# Nanobody swaps against a Microbulbifer thioredoxin family protein

The most distinctive residue at this site is a tryptophan, sitting in a loop just ahead of a pair of cysteines. It belongs to our target, a thioredoxin family protein from Microbulbifer, and the binder is a nanobody. The binding verdicts rest on predicted interfaces, so structures and outcomes alike are computed, not measured.

Target sequence, possibly a single domain: MSSSDYWEPYSAERLETARSEGRAVLANMTAAWCITCLMNEKAVLSSTEVSDALERLNVVALKGDWTNQDPRISELLAKYGRTSVPLYLLYPADGGDAKILPQILSQDDLLQELENAVDSPLSTGVTQ

Starting nanobody: EVQLVESGGGLVQAGGSLRLSCVASGITNLEGLSAWYRQPPGNERDWVATIEMGLTVEADSVKGRFTVSRDNAKNTLYLQMNSLEPEDTATYYCWDGENKIWGQGTLVTVSS

The two are predicted to dock like this:
């Protein structure tokens, strides 16, 4: 419950609301037993750099808890060809298709992806 | 064909101990992601403990009391349950995360 916990619970409804508001969404499908997920959390997602970027770029962060294999999360995993966690999805602000991020996260790469997700020619109005 | 067969359940007094076993057969191996879940009467199935590549994680409700382990030579997953409480009463299921296969379950009843 610290101020560094920026995750909202994932639901299809919350995702659609965020997207209808024109916001990029970082979706994190995870589980308490998932070692790779725990490593990514500690090394990347809990960093000040990432939390600052999410706030600055107005990105909605949604966490799907698959600890007990919630069928709603299982359905999302299957949609993206996955049978387990982690799954990290980045939905761009312009409403385009989600980008599947690597299962092993890099802080620098994630920060660049977050910038790319909100930086659209249509969104900025001017690219040069 | 891949099968998981749990054993070791039964009736035990509160404070007692049980060791559950799950033997895998067929083409599966338990070297990857393997877990125990439980379903209390009238409730949803809950995660208990996981082992993956020699590392273990336990649910908070059983931490310090339950230990998951694996014997790869016997293709067997274990759950050592100590200091059992009535709220531990449930059907315990073995789960193979690689093949997404569940066992049939073994009933543990803890009486006060």
């Amino acid at each position: 419950m610290s101020s560094s916990d920026y995750w909202e619970p994932y639901s299809a409804e919350r995702l659609e609301t965020a997207r209808s508001e024109g916001r990029a969404v970082l979706a994190n499908m995870t589980a308490a037993w998932c070692i790779t997920c725990l490593m990514n959390e500690k090394a990347v997602l809990s960093s000040t750099e990432v939390s600052d970027a999410l706030e600055r770029l107005n990105v909605v962060a949604l966490k799907g808890d698959w600890t007990n294999q919630d069928p709603r999360i299982s359905e999302l995993l299957a949609k993206y060809g996955r049978t387990s966690v982690p799954l990290y999805l980045l939905y761009p602000a312009d409403g385009g298709d989600a980008k599947i991020l690597p299962q092993i996260l890099s802080q620098d790469d994630l920060l660049q992806e977050l910038e790319n997700a909100v930086d659209s020619p249509l969104s900025t109005g001017v690219t040069q | 064909e891949v099968q998981l067969v749990e054993s070791g359940g039964g009736l035990v007094q509160a404070g007692g101990s049980l060791r559950l076993s799950c033997v895998a057969s067929g083409i599966t191996n338990l070297e990857g992601l393997s877990a125990w879940y439980r379903q209390p009467p009238g409730n949803e199935r809950d995660w208990v403990a996981t082992i993956e590549m020699g590392l273990t994680v336990e649910a908070d409700s059983v931490k310090g009391r339950f230990t998951v382990s694996r014997d790869n030579a016997k293709n067997t997953l274990y759950l050592q349950m100590n200091s059992l409480e009535p709220e531990d009463t449930a059907t315990y299921y073995c789960w193979d995360g690689e093949n997404k296969i569940w066992g049939q379950g073994t009933l543990v009843t803890v009486s006060s």

Numbering is sequential along each chain and follows no antibody scheme. Every swap is in the binder, and each round is compared with the template, meaning the best design so far.

At the start, the binder's L33, W47, T50 and V57 lie against target W33. Binder Y37 hydrogen-bonds to target W33, Q69 and the T67 backbone, while binder W95 rests on target Q69 and binder K100 on target T83.

## Round 1: T50L

Against the target, T50L is predicted to perform far worse than the template. T50 in CDR2 sits against target W33, and with leucine there the complex has no reliable pose. The space beside the ring may be too tight for a longer side chain.

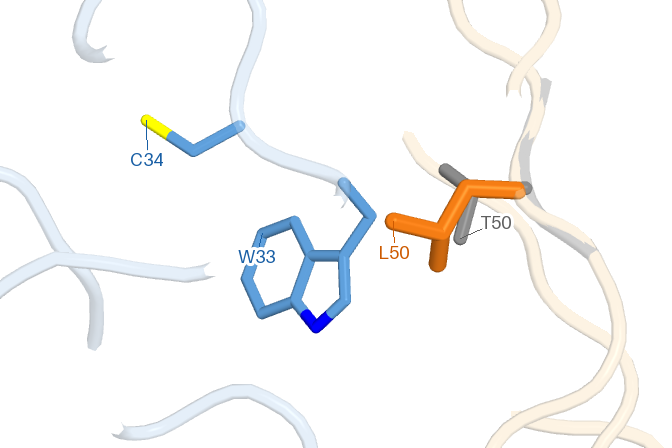
T50L laid onto the earlier pose near target W33 and C34, with the old side chain gray, the new one orange and target residues blue. Dashes in these pictures mark polar contacts in a single prediction; the text goes by what most predictions agree on, which may be fewer bonds.

## Round 2: G97S

For G97S, the predicted binding verdict is favorable. Neither glycine nor serine at this CDR3 position keeps a steady hold on the target, so contacts don't explain the gain. Serine might restrain the loop, being less flexible than glycine. S97 joins the template.

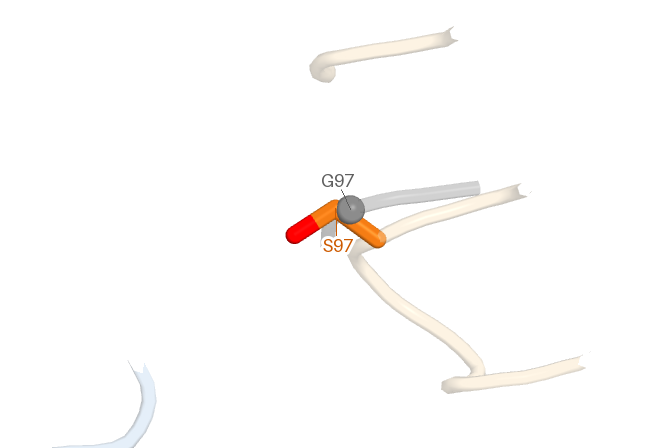
G97S, with no target residue close enough to draw.

## Round 3: L33Y

L33Y brings a large loss in modelled binding. This CDR1 position meets target W33 with either leucine or tyrosine, so the contact itself survives. A bulky, rigid ring may simply fit the surrounding space poorly. The template keeps leucine.

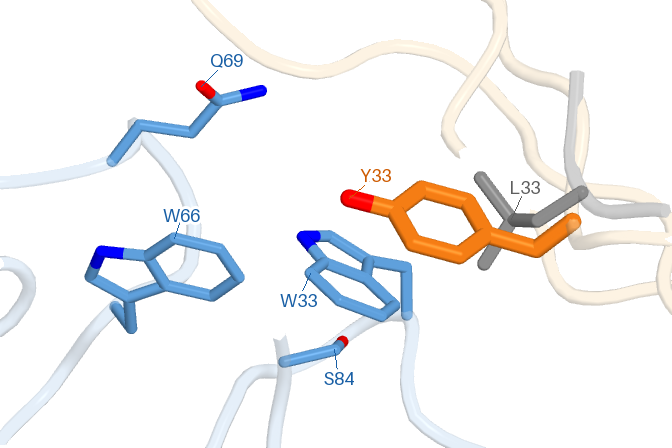
L33Y with target W33, W66, Q69 and S84.

## Round 4: L33D, V57W, K100N

The predicted effect of L33D, V57W and K100N is strongly negative. In the template, L33 touches target W33, V57 in CDR2 touches target W33 and I35, and K100 in CDR3 grazes target T83. The variant has no dependable pose. A charge beside the tryptophan or extra bulk at 57 could be responsible, but the swaps can't be separated.

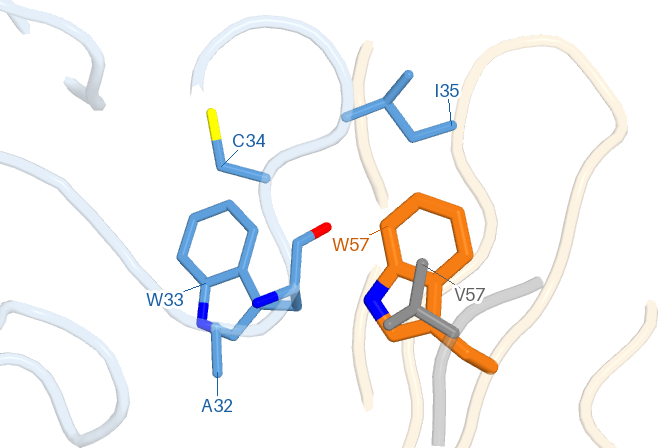
V57W with target A32, W33, C34 and I35.

## Round 5: L33I, T50A, L55F

The L33I, T50A and L55F variant is expected to perform worse than the template. Binder positions 33 and 50 still meet target W33, and 55 in CDR2 still meets target I35. Binder E52 even gains a hydrogen bond to the target's I35 backbone, and binder W95 reaches target W33 and W66. The contacts leave this loss unexplained, a reminder that touching more of the target need not mean fitting it better.

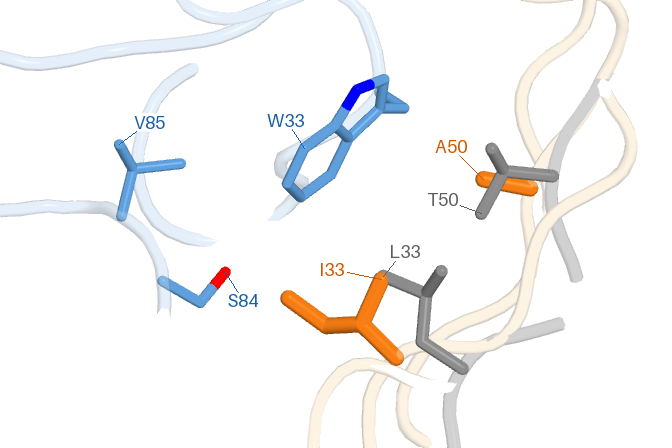
L33I and T50A with target W33, S84 and V85.

## Round 6: L30G

For L30G, the computed verdict is neutral. Position 30 in CDR1 has no lasting target contact with or without its side chain, which probably explains the tolerance. Binder L33 does slip off target W33, at no clear cost. The template stays as it is.

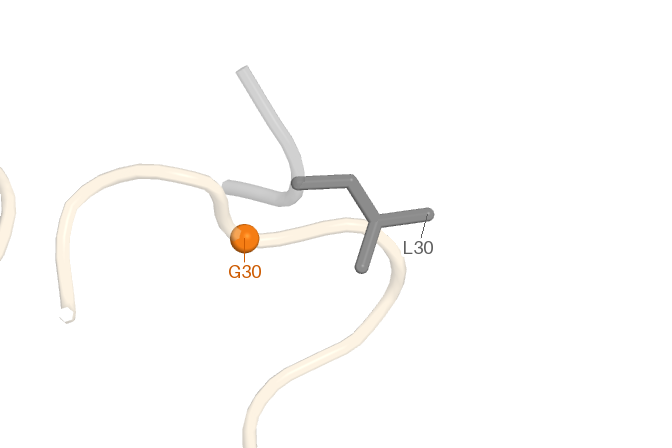
L30G with the old binder laid onto the new pose and no target residue near enough to show.

## Round 7: W95E

W95E means a large loss for predicted complex formation. In CDR3, glutamate trades the tryptophan's packing against target Q69 for a hydrogen bond to it. Meanwhile binder L33 leaves target W33, and binder Y37 loses its bonds to target Q69 and the T67 backbone. The broad ring seems to support neighboring contacts in a way that a small, charged side chain cannot.

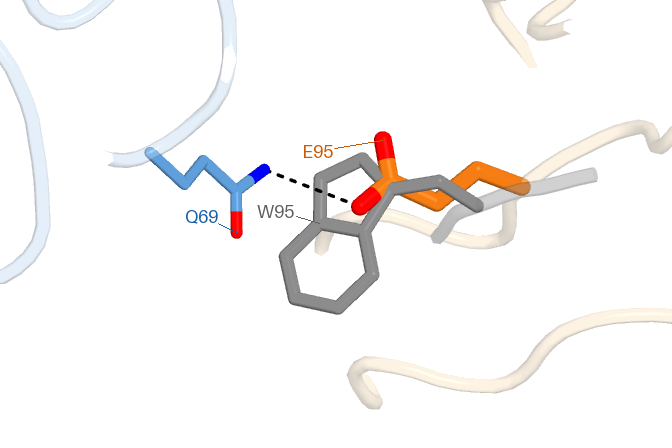
W95E beside target Q69.

## Round 8: E52D, L55I, K100G

The modelled effect of E52D, L55I and K100G is positive. Locally, little changes: 52 in CDR2 stays free of steady contact, 55 stays on target I35, and 100 still brushes target T83. Elsewhere, binder Y37 picks up a hydrogen bond to target W33 and contact with N68, binder W95 reaches target W33, and binder W47 leaves target A32. That suggests a small reseating that can't be credited to one swap. All three enter the template.

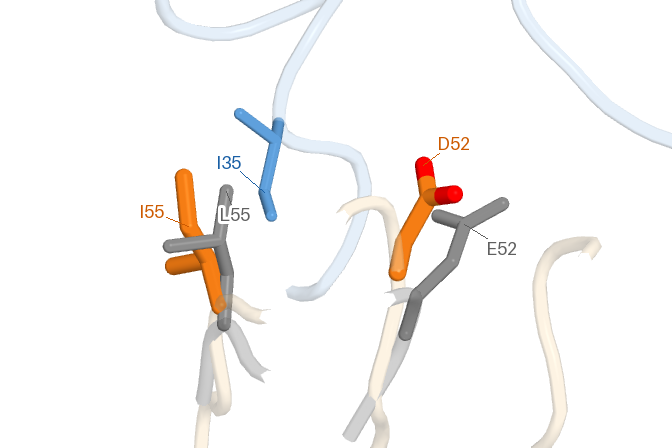
L55I and E52D near target I35.

## Round 9: D52Q, V57G, G100A

With D52Q, V57G and G100A, the design is predicted to fall behind the template. Position 52 remains without a steady partner, and alanine at 100 sits more firmly on target T83. Glycine at 57 gives up valine's light touch on target A32, W33 and I35. Losing that nonpolar cover is a plausible cause, though it isn't tested alone.

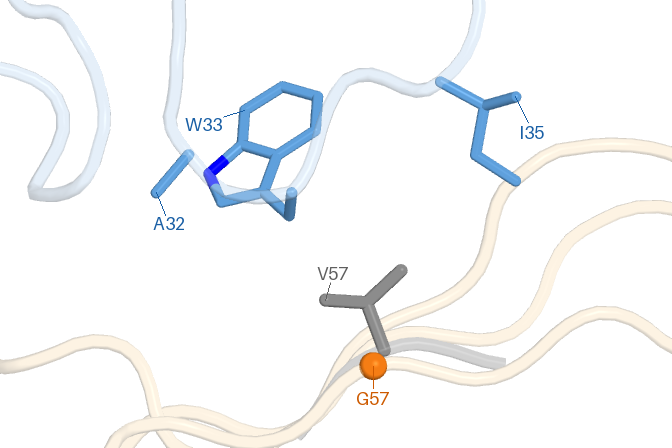
V57G with target A32, W33 and I35.

## Round 10: T50I, D52A, G100R

For T50I, D52A and G100R, the predicted verdict is strongly unfavorable. T50 lies on target W33 in the template, whereas D52 has no steady contact and G100 only skims target T83. The variant finds no convincing pose. Enlarging position 50 echoes T50L, although the lost aspartate or the long, charged arginine could also contribute.

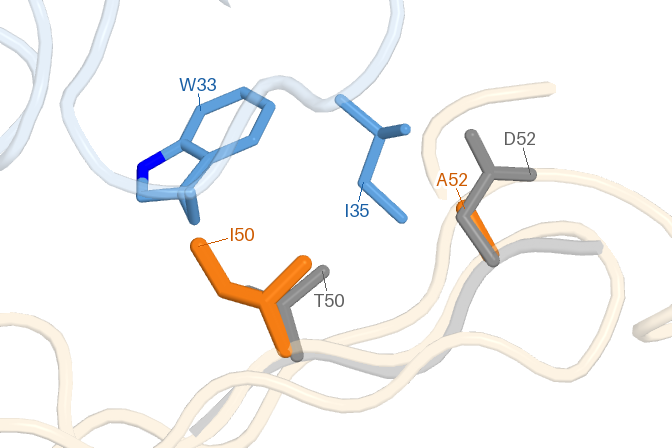
T50I and D52A laid onto the earlier pose near target W33 and I35.

## Round 11: L33I, I55M, W95Y

L33I, I55M and W95Y together bring a large drop in computed binding. Methionine at 55 keeps contact with target I35, but isoleucine at 33 loses target W33. Where W95 spans target W33, W66 and Q69, tyrosine only grazes Q69. Binder W47 regains target A32, and binder Y37 leaves target N68. A smaller aromatic ring may be unable to bridge this patch, though the other swaps share suspicion.

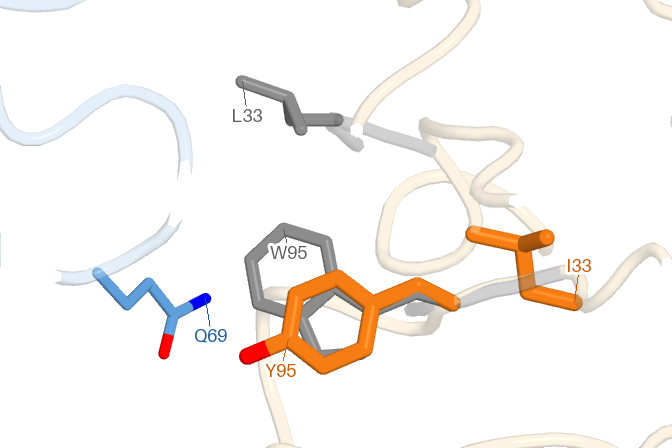
W95Y and L33I near target Q69, with the old binder laid onto the new pose.

## Round 12: L33I, I55Y, W95L

The expected effect of L33I, I55Y and W95L is strongly negative. These swaps alter the binder's contacts with target W33, I35, W66 and Q69 all at once, and no trustworthy pose emerges. Blame can't be assigned, but the result fits the idea that position 95 needs tryptophan's broad surface, with hydrophobicity alone falling short.

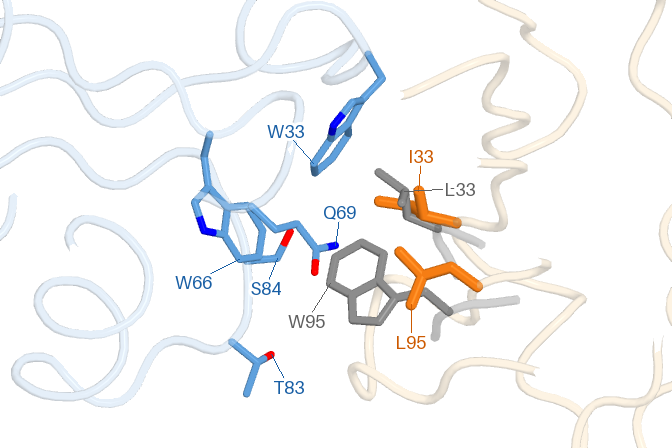
W95L and L33I with target W33, W66, Q69, T83 and S84.

## Round 13: G54D

G54D is predicted to perform on par with the template. This CDR2 position has no steady target contact before or after, so the new charge probably faces solvent. The swap isn't carried forward.

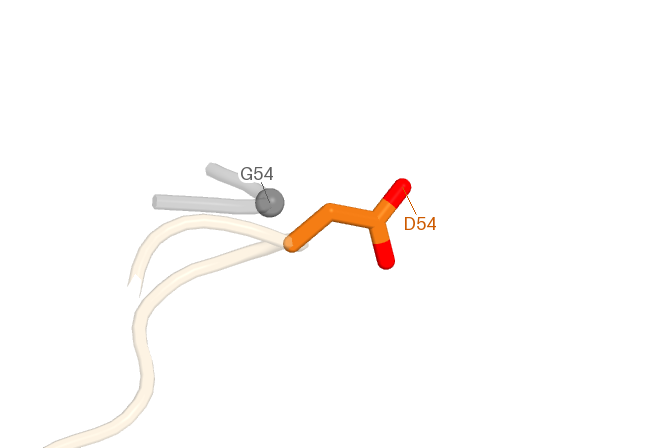
G54D, with no target residue within drawing range.

## Round 14: I55N, S97L, N99T

For I55N, S97L and N99T, the modelled verdict is strongly unfavorable. In the current template, I55 leans on target I35, the S97 backbone hydrogen-bonds to target T83, and N99 in CDR3 lightly touches T83. The variant has no reliable pose. Asparagine may be too polar a partner for isoleucine, or leucine may disturb the CDR3 loop.

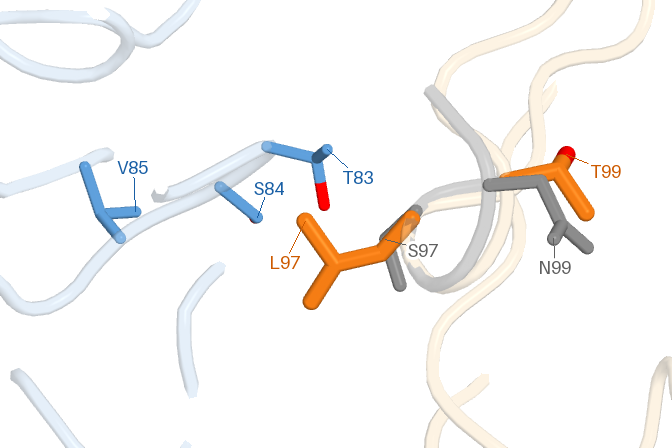
S97L and N99T laid onto the earlier pose near target T83, S84 and V85.

## Round 15: L30G, L33Q, N99D

L30G, L33Q and N99D bring a large gain in predicted binding. Glutamine at 33 keeps the contact with target W33 and adds hydrogen bonds to target S84 and the V85 backbone, which leucine's side chain cannot make. Binder D52 now touches target I35 and hydrogen-bonds to its backbone. Position 30 stays off the target, and 99 still skims target T83.

L33Q is the tempting explanation, since L30G alone was neutral in an earlier template, but it isn't isolated. All three swaps go into the template.

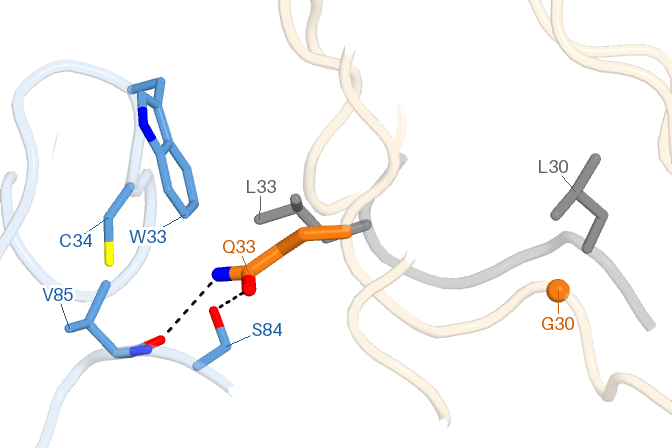
L33Q and L30G with target W33, C34, S84 and V85.

## Round 16: Q33K, D52A, I55L

The computed effect of Q33K, D52A and I55L is strongly negative. Lysine at 33 retains target W33 and the V85 backbone bond but loses the bond to S84. Alanine at 52 drops aspartate's hold on target I35. Leucine at 55 stays on I35, while binder V57 moves onto it and binder M53 moves off. The missing hydrogen bonds are a likely cause, though their shares are unknown.

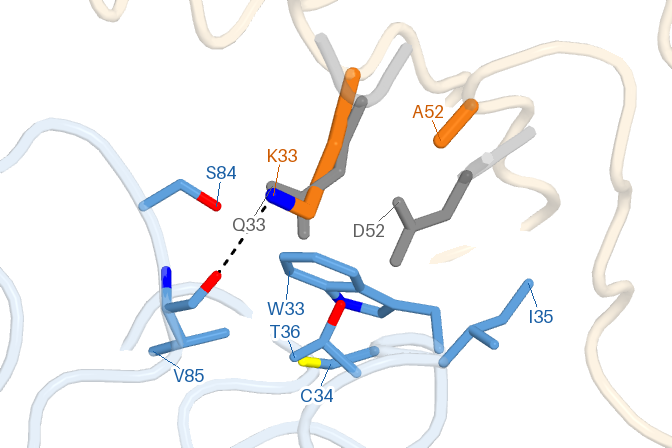
Q33K and D52A with target W33, C34, I35, T36, S84 and V85.

## What this target wants

The best design comes from round 15 and is predicted to bind far better than the start, with a confidently modelled interface. It carries L30G, L33Q, E52D, L55I, G97S, N99D and K100G.

Final nanobody: EVQLVESGGGLVQAGGSLRLSCVASGITNGEGQSAWYRQPPGNERDWVATIDMGITVEADSVKGRFTVSRDNAKNTLYLQMNSLEPEDTATYYCWDSEDGIWGQGTLVTVSS

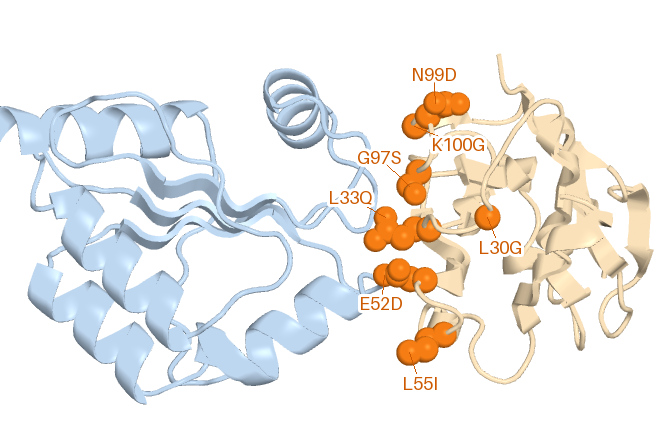
The whole final complex, with the target pale blue, the binder pale orange and side chains that differ from the start as orange spheres.

The predictions favor a close-fitting enclosure for target W33, built from binder Q33, Y37, W47, T50, V57 and W95. Position 95 does best as tryptophan, which also reaches target W66, Q69 and S84. Position 50 does best as a compact threonine. At 33, the favored design has glutamine, whose neutral amide can hydrogen-bond to target S84 and V85 while its chain lies against the ring.

The framework matters in these models too, although it is never varied. Binder Y37 and W47 hydrogen-bond to the target's T67 to Q69 stretch, and binder W102 rests on Q69. At target I35, the predictions favor nonpolar cover from binder M53 and I55, with D52 bonding to the backbone. Binder S97 holds target T83 through a backbone bond, while positions 30 and 54 tolerate the changes tried.

The clearest things to avoid, each predicted to be very costly alone, are leucine at 50, tyrosine at 33 and glutamate at 95. Combined swaps also caution against other replacements for W95, a charge at 33, a polar residue at 55, and either much more or much less bulk at 57.